Target, a polymerase nucleotidyl transferase domain-containing protein from Thermaceae (possibly a single domain of it): MGGRGDLQELRALLAEAPLPLTRVLLFGSRARGEALEESDWDLLVVSPAFRGMDYLSRVQLLQGCLPLRNVDYVALTPEEWEVRKGEIGLVGEAAREGLVLLDKGMPAG

Starting nanobody (VHH): QVQLVESGGGVVQPGRSLRLSCAASGFNSELSVMGWYRQAPGKQRELVASIFVLKDLPNYADSVKGRFTISRDNSKNTMYLQMNSLKPEDTAVYYCAKIEVNYYGSIHYWGQGTQVTVSS

The two are predicted to dock like this:
């Protein structure tokens, strides 16, 4: 993937994912426009499917369900996202500086 | 609806092996993660190994990596945990679990557990 057409393709792939995605952020060098052609994509993915699921299984699920290569995932439940989006560190930086690829929000109760 | 039945637990000496089986029955989805969890007395339940069913992709806790192997037999809808080089710290009740993904979230199924005791 390269350029703006690749982001549109990525958004389309995420919209068709077979698991419920509530929020996806692109962060890191590709979000800053500093990426080389072969650079990894850094994606922060929020899904209710991850509730009760150990972290490694979450990443395993994403790698199996999304037809993407060279992606580093940060996989959070909606509850973990709400707590961690304000922290200092990688998740907080993604929250402040990330490019929103998908945001379905949570339905009001 | 999904039922999970573990077997293969027992008492063994350190350094020996056991093989656990988890037979799944009822309606099943391949968009799921199956796994083995264990709980020692007074401790929290922890992941041992898991496998993404659709792609047959395994995953392991650091404490068992290189000693345990998770696998599946698709024709029998059965998951296995081969446990080699067992240590006393592996003593626990081992639970089979399946996490099925749907468009609302996930549904978790658990077996009743099988005891593994490693003692000299």
């Amino acid at each position: 993937m390269g350029g703006r057409g690749d982001l549109q393709e990525l958004r389309a792939l995420l919209a068709e994912a077979p698991l419920p995605l509530t929020r996806v952020l692109l962060f890191g060098s590709r979000a800053r426009g500093e990426a080389l052609e072969e650079s990894d994509w850094d994606l922060l993915v929020v899904s209710p499917a991850f509730r009760g699921m150990d972290y490694l299984s979450r990443v395993q699920l994403l790698q199996g369900c999304l037809p993407l290569r060279n992606v580093d995932y940060v996989a959070l439940t909606p509850e973990e996202w709400e707590v961690r989006k304000g922290e200092i560190g990688l998740v907080g930086e993604a929250a402040r500086e990330g490019l929103v690829l998908l945001d379905k929000g949570m339905p009001a109760g | 609806q999904v039922q999970l039945v573990e077997s293969g637990g027992g008492v063994v000496q350190p350094g020996r092996s056991l093989r656990l089986s988890c037979a799944a029955s009822g309606f099943n989805s391949e968009l799921s993660v199956m796994g083995w969890y264990r709980q020692a007395p007074g401790k929290q339940r922890e992941l041992v190994a898991s496998i993404f069913v659709l792609k047959d992709l395994p995953n392991y806790a650091d404490s068992v990596k290189g000693r345990f192997t998770i696998s599946r037999d698709n024709s029998k809808n059965t998951m296995y945990l081969q446990m080699n080089s067992l240590k006393p710290e592996d003593t626990a009740v081992y639970y089979c679990a399946k996490i099925e993904v749907n468009y609302y979230g996930s549904i978790h199924y658990w077996g009743q557990g099988t005891q593994v005791t490693v003692s000299s």

The site comprises target helix residues Pro48, Ala49, Leu56, Ser57, Gln60, Leu61, Gly64 and Cys65, together with the loop segments Pro18–Pro20 and Arg51–Asp54. The nanobody meets it with all three complementarity-determining regions (CDRs) and part of its framework. Numbering is sequential along each chain and follows no antibody scheme.

All structures and effects on binding are a model's predictions, presumably reasonable but not measured. Each step is compared with the parent sequence, meaning the best design up to that point.

## Step 1: positions 33 and 52

Val33 to Asn in CDR1, together with Phe52 to Thr in CDR2, is predicted to destabilize the complex greatly. In the parent sequence, Val33 rests against target Ser57, and Phe52 covers target Gln60, Leu61 and Gly64. The variant cannot be placed reliably. Two polar replacements may leave too little nonpolar surface against this helix, although their effects cannot be separated. Neither is kept.

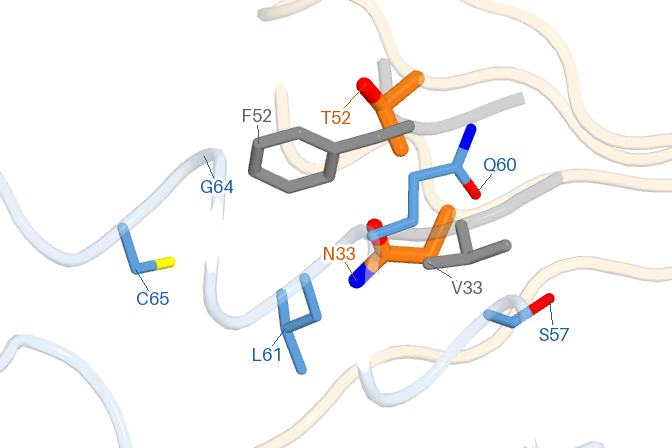
Val33 to Asn and Phe52 to Thr, overlaid on the parent pose near target Ser57, Gln60 and Leu61, with old side chains gray, new ones orange and target residues blue. Dashes in these pictures mark polar contacts in a single prediction; the discussion ignores those that don't recur across predictions.

## Step 2: positions 52 and 103

With Phe52 to Leu and, in CDR3, Tyr103 to Pro, modelled binding rises. Leu52 still meets target Gln60 and Gly64 but no longer Leu61, while either residue at 103 only grazes target Pro20. Framework Leu47 gains contact with target Leu56, and binder Ser50 forms a hydrogen bond to target Gln60. The smaller leucine may let CDR2 settle against the helix, but the proline could also contribute. Both edits are carried forward.

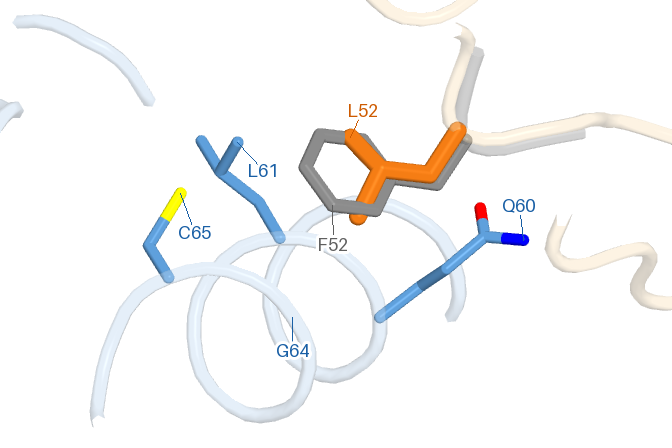
Phe52 to Leu beside target Gln60, Leu61, Gly64 and Cys65.

## Step 3: position 106

Per the model, Ser106 to Thr in CDR3 probably lowers affinity sharply. The serine lies against target Ala49 and hydrogen-bonds to its backbone, whereas the variant has no dependable binding orientation. Threonine retains the hydroxyl, so its extra methyl group may be what this close approach cannot accommodate. Ser106 stays.

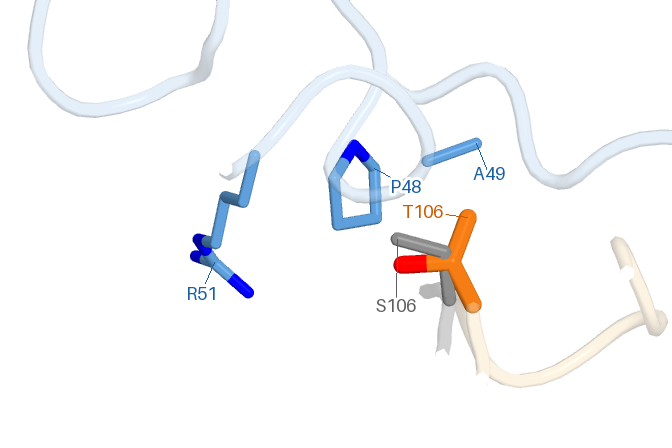
Ser106 to Thr near target Pro48, Ala49 and Arg51.

## Step 4: position 33

The Val33 to Tyr edit seems to hurt predicted binding badly. Valine only brushes target Ser57, Gln60 and Leu61, and with tyrosine the model finds no convincing complex. Any space between this position and the helix is probably too small for a rigid aromatic ring. The edit is dropped.

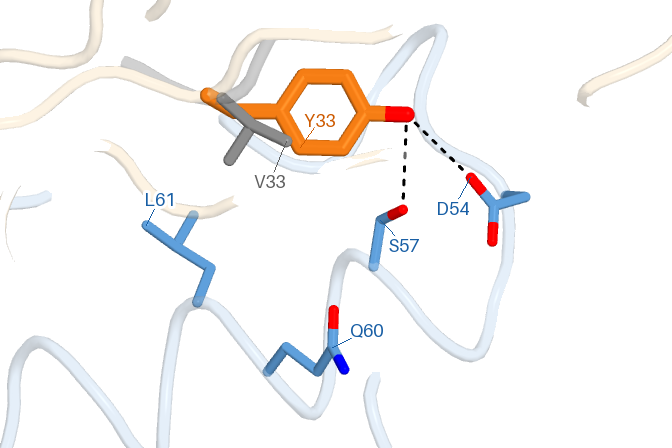
Val33 to Tyr with target Asp54, Ser57, Gln60 and Leu61.

## Step 5: position 108

His108 to Leu in CDR3 leaves the computed stability of the complex about unchanged. Histidine hydrogen-bonds to the backbone of target Arg51 and lies against Gly52. Leucine cannot make that side-chain bond, and in a different pose it meets target Ser57 and Gln60. The tie therefore compares two arrangements and does not show that leucine suits the original one. The parent sequence is retained.

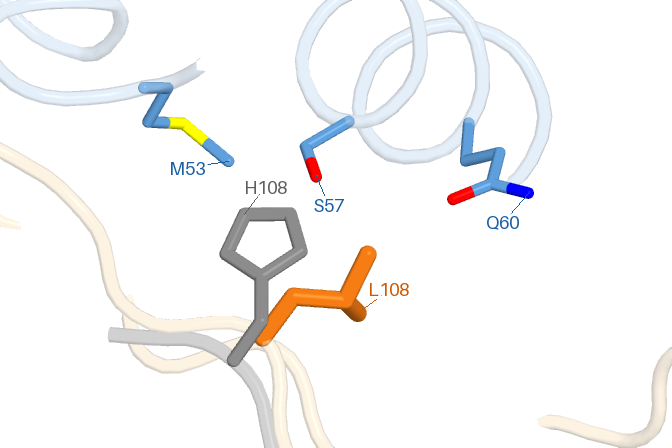
His108 to Leu near target Met53, Ser57 and Gln60, with the old binder overlaid on the new pose.

## Step 6: positions 31 and 108

With Leu31 to Tyr in CDR1 and His108 to Gln, binding drops, per the model. Leu31 contacts target Pro18, Leu19, Leu61 and Cys65, of which tyrosine keeps Pro18 and Cys65. Gln108 bonds to the target backbone at Gly52 instead of Arg51. Binder Val33 gains contact with target Leu61, while binder Val101 loses target Ala49. Either the bulkier ring or the shifted hydrogen bond could be responsible, and neither edit is kept.

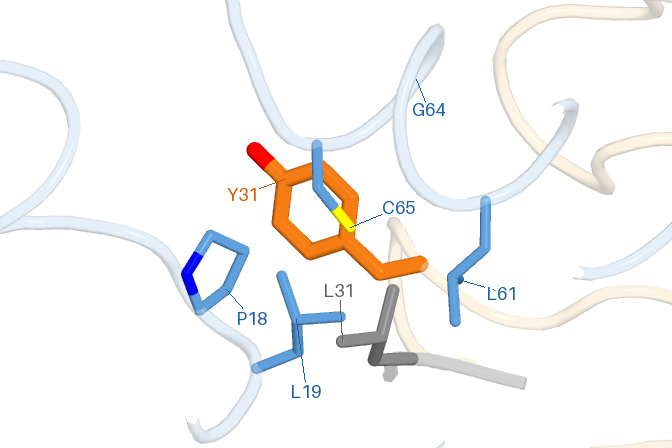
Leu31 to Tyr among target Pro18, Leu19, Leu61 and Cys65.

## Step 7: position 31

Per the model, Leu31 to Val probably boosts affinity. Valine keeps target Pro18 and Cys65 but gives up Leu19 and Leu61. In CDR2, binder Leu57 now leans on target Gln60, and binder Asn59 hydrogen-bonds to the backbone of target Leu56. A shorter nonpolar side chain here may allow better seating elsewhere, outweighing the local loss. Val31 joins the parent sequence.

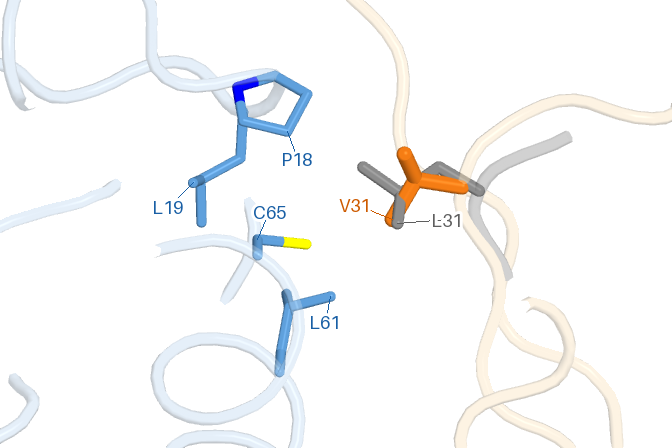
Leu31 to Val among target Pro18, Leu19, Leu61 and Cys65.

## Step 8: position 33

The Val33 to Leu edit seems to help predicted binding. Where valine only skims the helix, leucine sits against target Met53, Ser57 and Gln60, although binder Leu52 loses its contact with that glutamine. Leucine plausibly has the reach to fill the gap without the rigid bulk of tyrosine. It is carried forward.

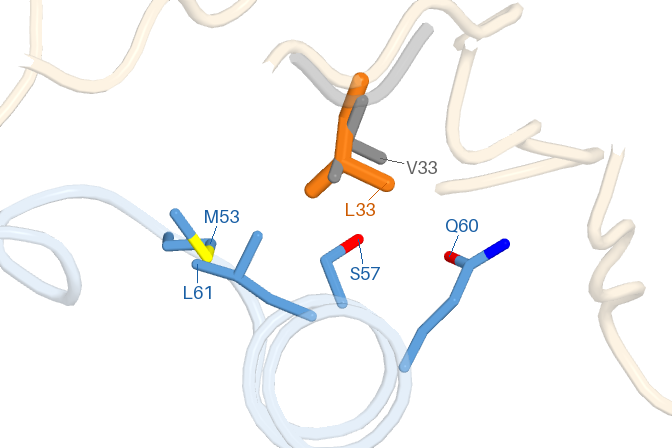
Val33 to Leu facing target Met53, Ser57, Gln60 and Leu61.

## Step 9: positions 59 and 99

Asn59 to His in CDR2, with Ile99 to Leu in CDR3, strongly destabilizes the modelled complex. Asn59 by now makes only glancing contact with target Leu56 and Gln60, and histidine presses on the latter. Either residue at 99 touches target Met53. Farther away, binder Val31 loses target Cys65 and binder Leu47 loses target Leu56, suggesting that one or both edits disturb the wider fit. Both are discarded.

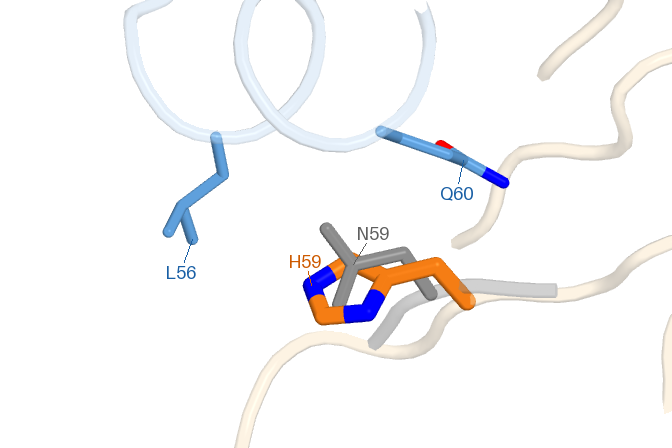
Asn59 to His beside target Leu56 and Gln60.

## Step 10: positions 99 and 105

With Ile99 to Leu and Gly105 to Pro, both in CDR3, predicted binding drops steeply. The pose changes, moving residue 99 from target Met53 to Gly64 and Cys65. Gly105 lightly touches target Pro20, Pro48 and Ala49, whereas proline has no consistent partner. Proline may forbid a loop shape that glycine allows, but Leu99 is shared with the previous step and is also suspect. The parent sequence stands.

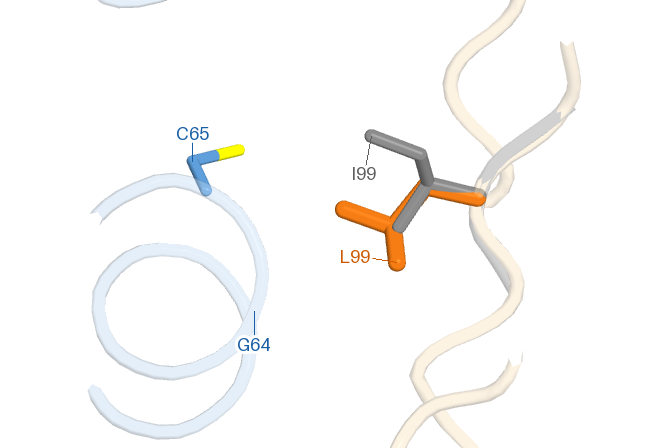
Ile99 to Leu near target Gly64 and Cys65, with the old binder overlaid on the new pose.

## Step 11: position 57

Per the model, Leu57 to Asn in CDR2 probably lowers affinity. The backbone at this position still hydrogen-bonds to target Gln60, but the packing against that residue disappears. This suggests that leucine contributes by covering the glutamine, whose methylene groups offer nonpolar surface. Leu57 is retained.

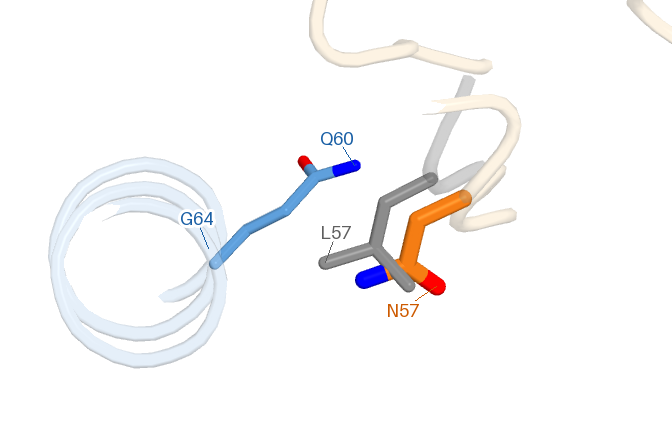
Leu57 to Asn beside target Gln60 and Gly64.

## Step 12: positions 52 and 59

Combining Leu52 to Glu with Asn59 to Thr seems to hurt greatly in the prediction. Glutamate keeps leucine's contact with target Gly64 and adds Gln60, while residue 59 goes from grazing target Leu56 and Gln60 to grazing Gln60 alone. Binder Lys55 gains a hydrogen bond to the backbone of target Gln63. These contacts do not explain the result, though partly burying a charge at 52 is one possible cost. Neither edit is kept.

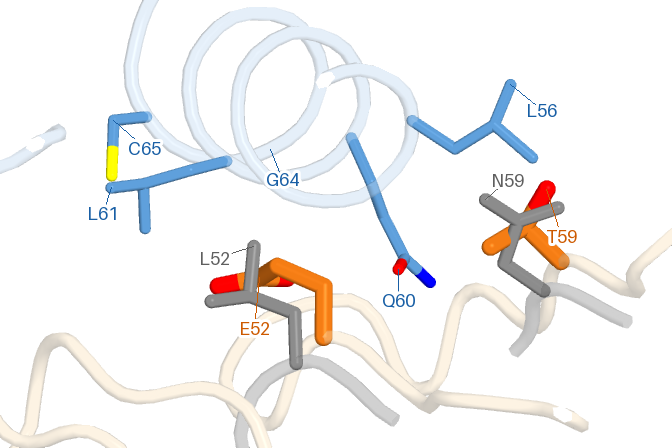
Leu52 to Glu and Asn59 to Thr along target Leu56, Gln60, Leu61 and Gly64.

## Step 13: positions 31 and 108

Val31 to Leu with His108 to Thr is expected to destabilize the complex severely. Residue 31 keeps target Cys65 and trades Pro18 for Leu19 and Leu61. Threonine loses histidine's hold on target Arg51 and Gly52 and finds no stable substitute. Binder Tyr104 and Ser106 form hydrogen bonds with target Arg51, but Ser106 stops packing against target Ala49. Reversing step 7 probably accounts for some of the decline, and altered CDR3 contacts may add to it. Both edits are dropped.

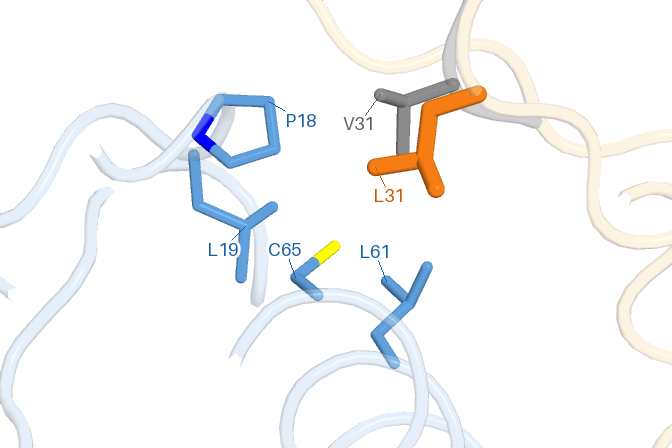
Val31 to Leu among target Pro18, Leu19, Leu61 and Cys65.

## Step 14: position 55

With Lys55 to Tyr in CDR2, computed binding falls sharply. Lysine lies against target Gly64, whereas tyrosine, in a different pose, hydrogen-bonds to the backbone of target Arg51 across the site. A flexible chain may fit the helix surface at Gly64 better than a ring, although the rearrangement obscures the cause. Lys55 stays.

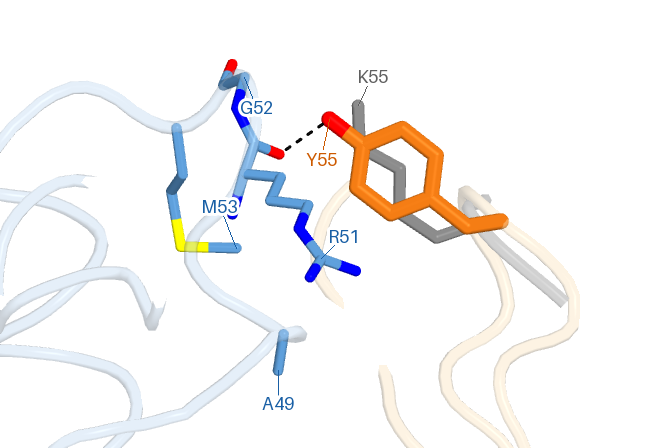
Lys55 to Tyr near target Ala49, Arg51, Gly52 and Met53, with the old binder overlaid on the new pose.

## Step 15: position 106

Per the model, Ser106 to Thr, now made alongside the established Val31 and Leu33, probably lowers affinity greatly. Serine still sits against target Ala49 and bonds to its backbone, and the threonine variant again cannot be positioned with confidence. The repetition suggests a local constraint that the CDR1 edits do not relieve. The edit is rejected.

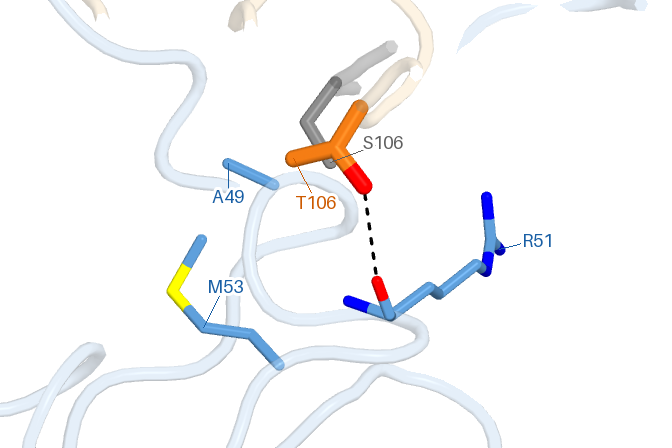
Ser106 to Thr near target Ala49, Arg51 and Met53.

## Step 16: position 101

The Val101 to Ile edit in CDR3 seems to do essentially nothing to predicted binding. Isoleucine keeps target Leu19 and Leu61 and also reaches Ala49. Binder Tyr37 and His108 gain packing against target Asp54 and Met53, respectively, while binder Val31 loses target Cys65. The gains and the loss may offset each other, and the parent sequence is unchanged.

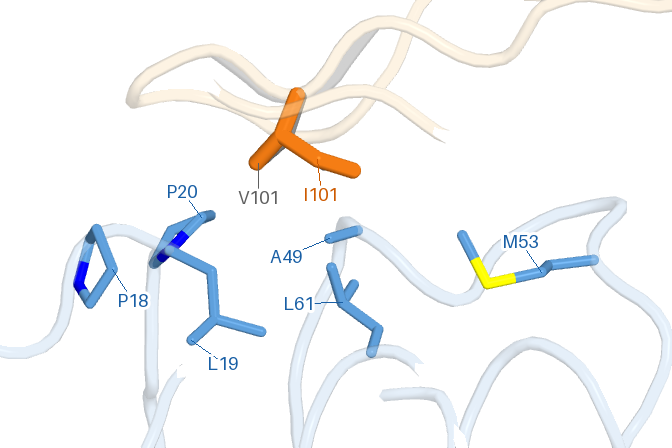
Val101 to Ile among target Leu19, Ala49, Met53 and Leu61.

## The resulting design and the target's preferences

The best design overall is that of step 8: QVQLVESGGGVVQPGRSLRLSCAASGFNSEVSLMGWYRQAPGKQRELVASILVLKDLPNYADSVKGRFTISRDNSKNTMYLQMNSLKPEDTAVYYCAKIEVNPYGSIHYWGQGTQVTVSS

It differs from the start by Leu31 to Val, Val33 to Leu, Phe52 to Leu and Tyr103 to Pro. It ranks far above the start, and its interface is predicted with moderate confidence.

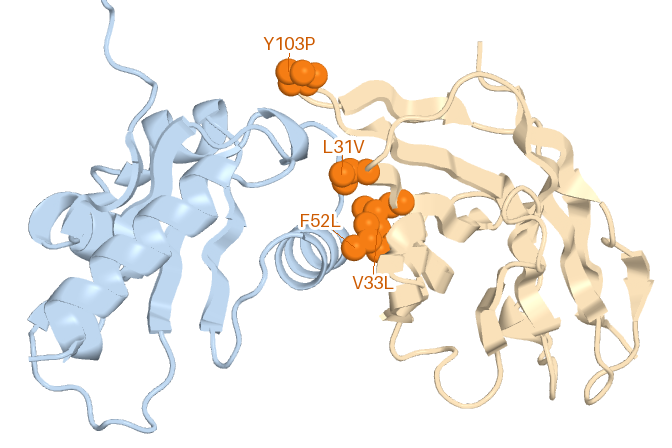
The whole final complex, with the target pale blue, the binder pale orange and side chains that differ from the start as orange spheres.

Along the target helix from Leu56 to Cys65, the predictions favor aliphatic side chains of closely matched size. These are valine at binder position 31 against target Pro18 and Cys65, leucine at 33 against Met53, Ser57 and Gln60, and leucine at 57 over Gln60. Binder Leu52, supported only jointly with Pro103, covers target Gly64 alongside binder Lys55. Binder Ser50 hydrogen-bonds to target Gln60, and framework Tyr37 and Leu47 engage target Asp54, though these binder positions are not varied.

In CDR3, the favored arrangement places Ile99 on target Met53 and valine or isoleucine at 101 on target Leu19 and Leu61. It also has polar side chains bonding to the target backbone: a small serine at 106 for Ala49 and, with less certain importance, histidine at 108 for Arg51.

The predictions disfavor tyrosine at binder positions 33 or 55, asparagine at 57 and threonine at 106. Polar or charged residues at 52, leucine at 99 and proline at 105 also look unfavorable, but only on the evidence of paired edits. Added contacts alone are a poor guide, and the model generally prefers nonpolar side chains that fit the available space while the hydrogen bonds to the target backbone stay in place.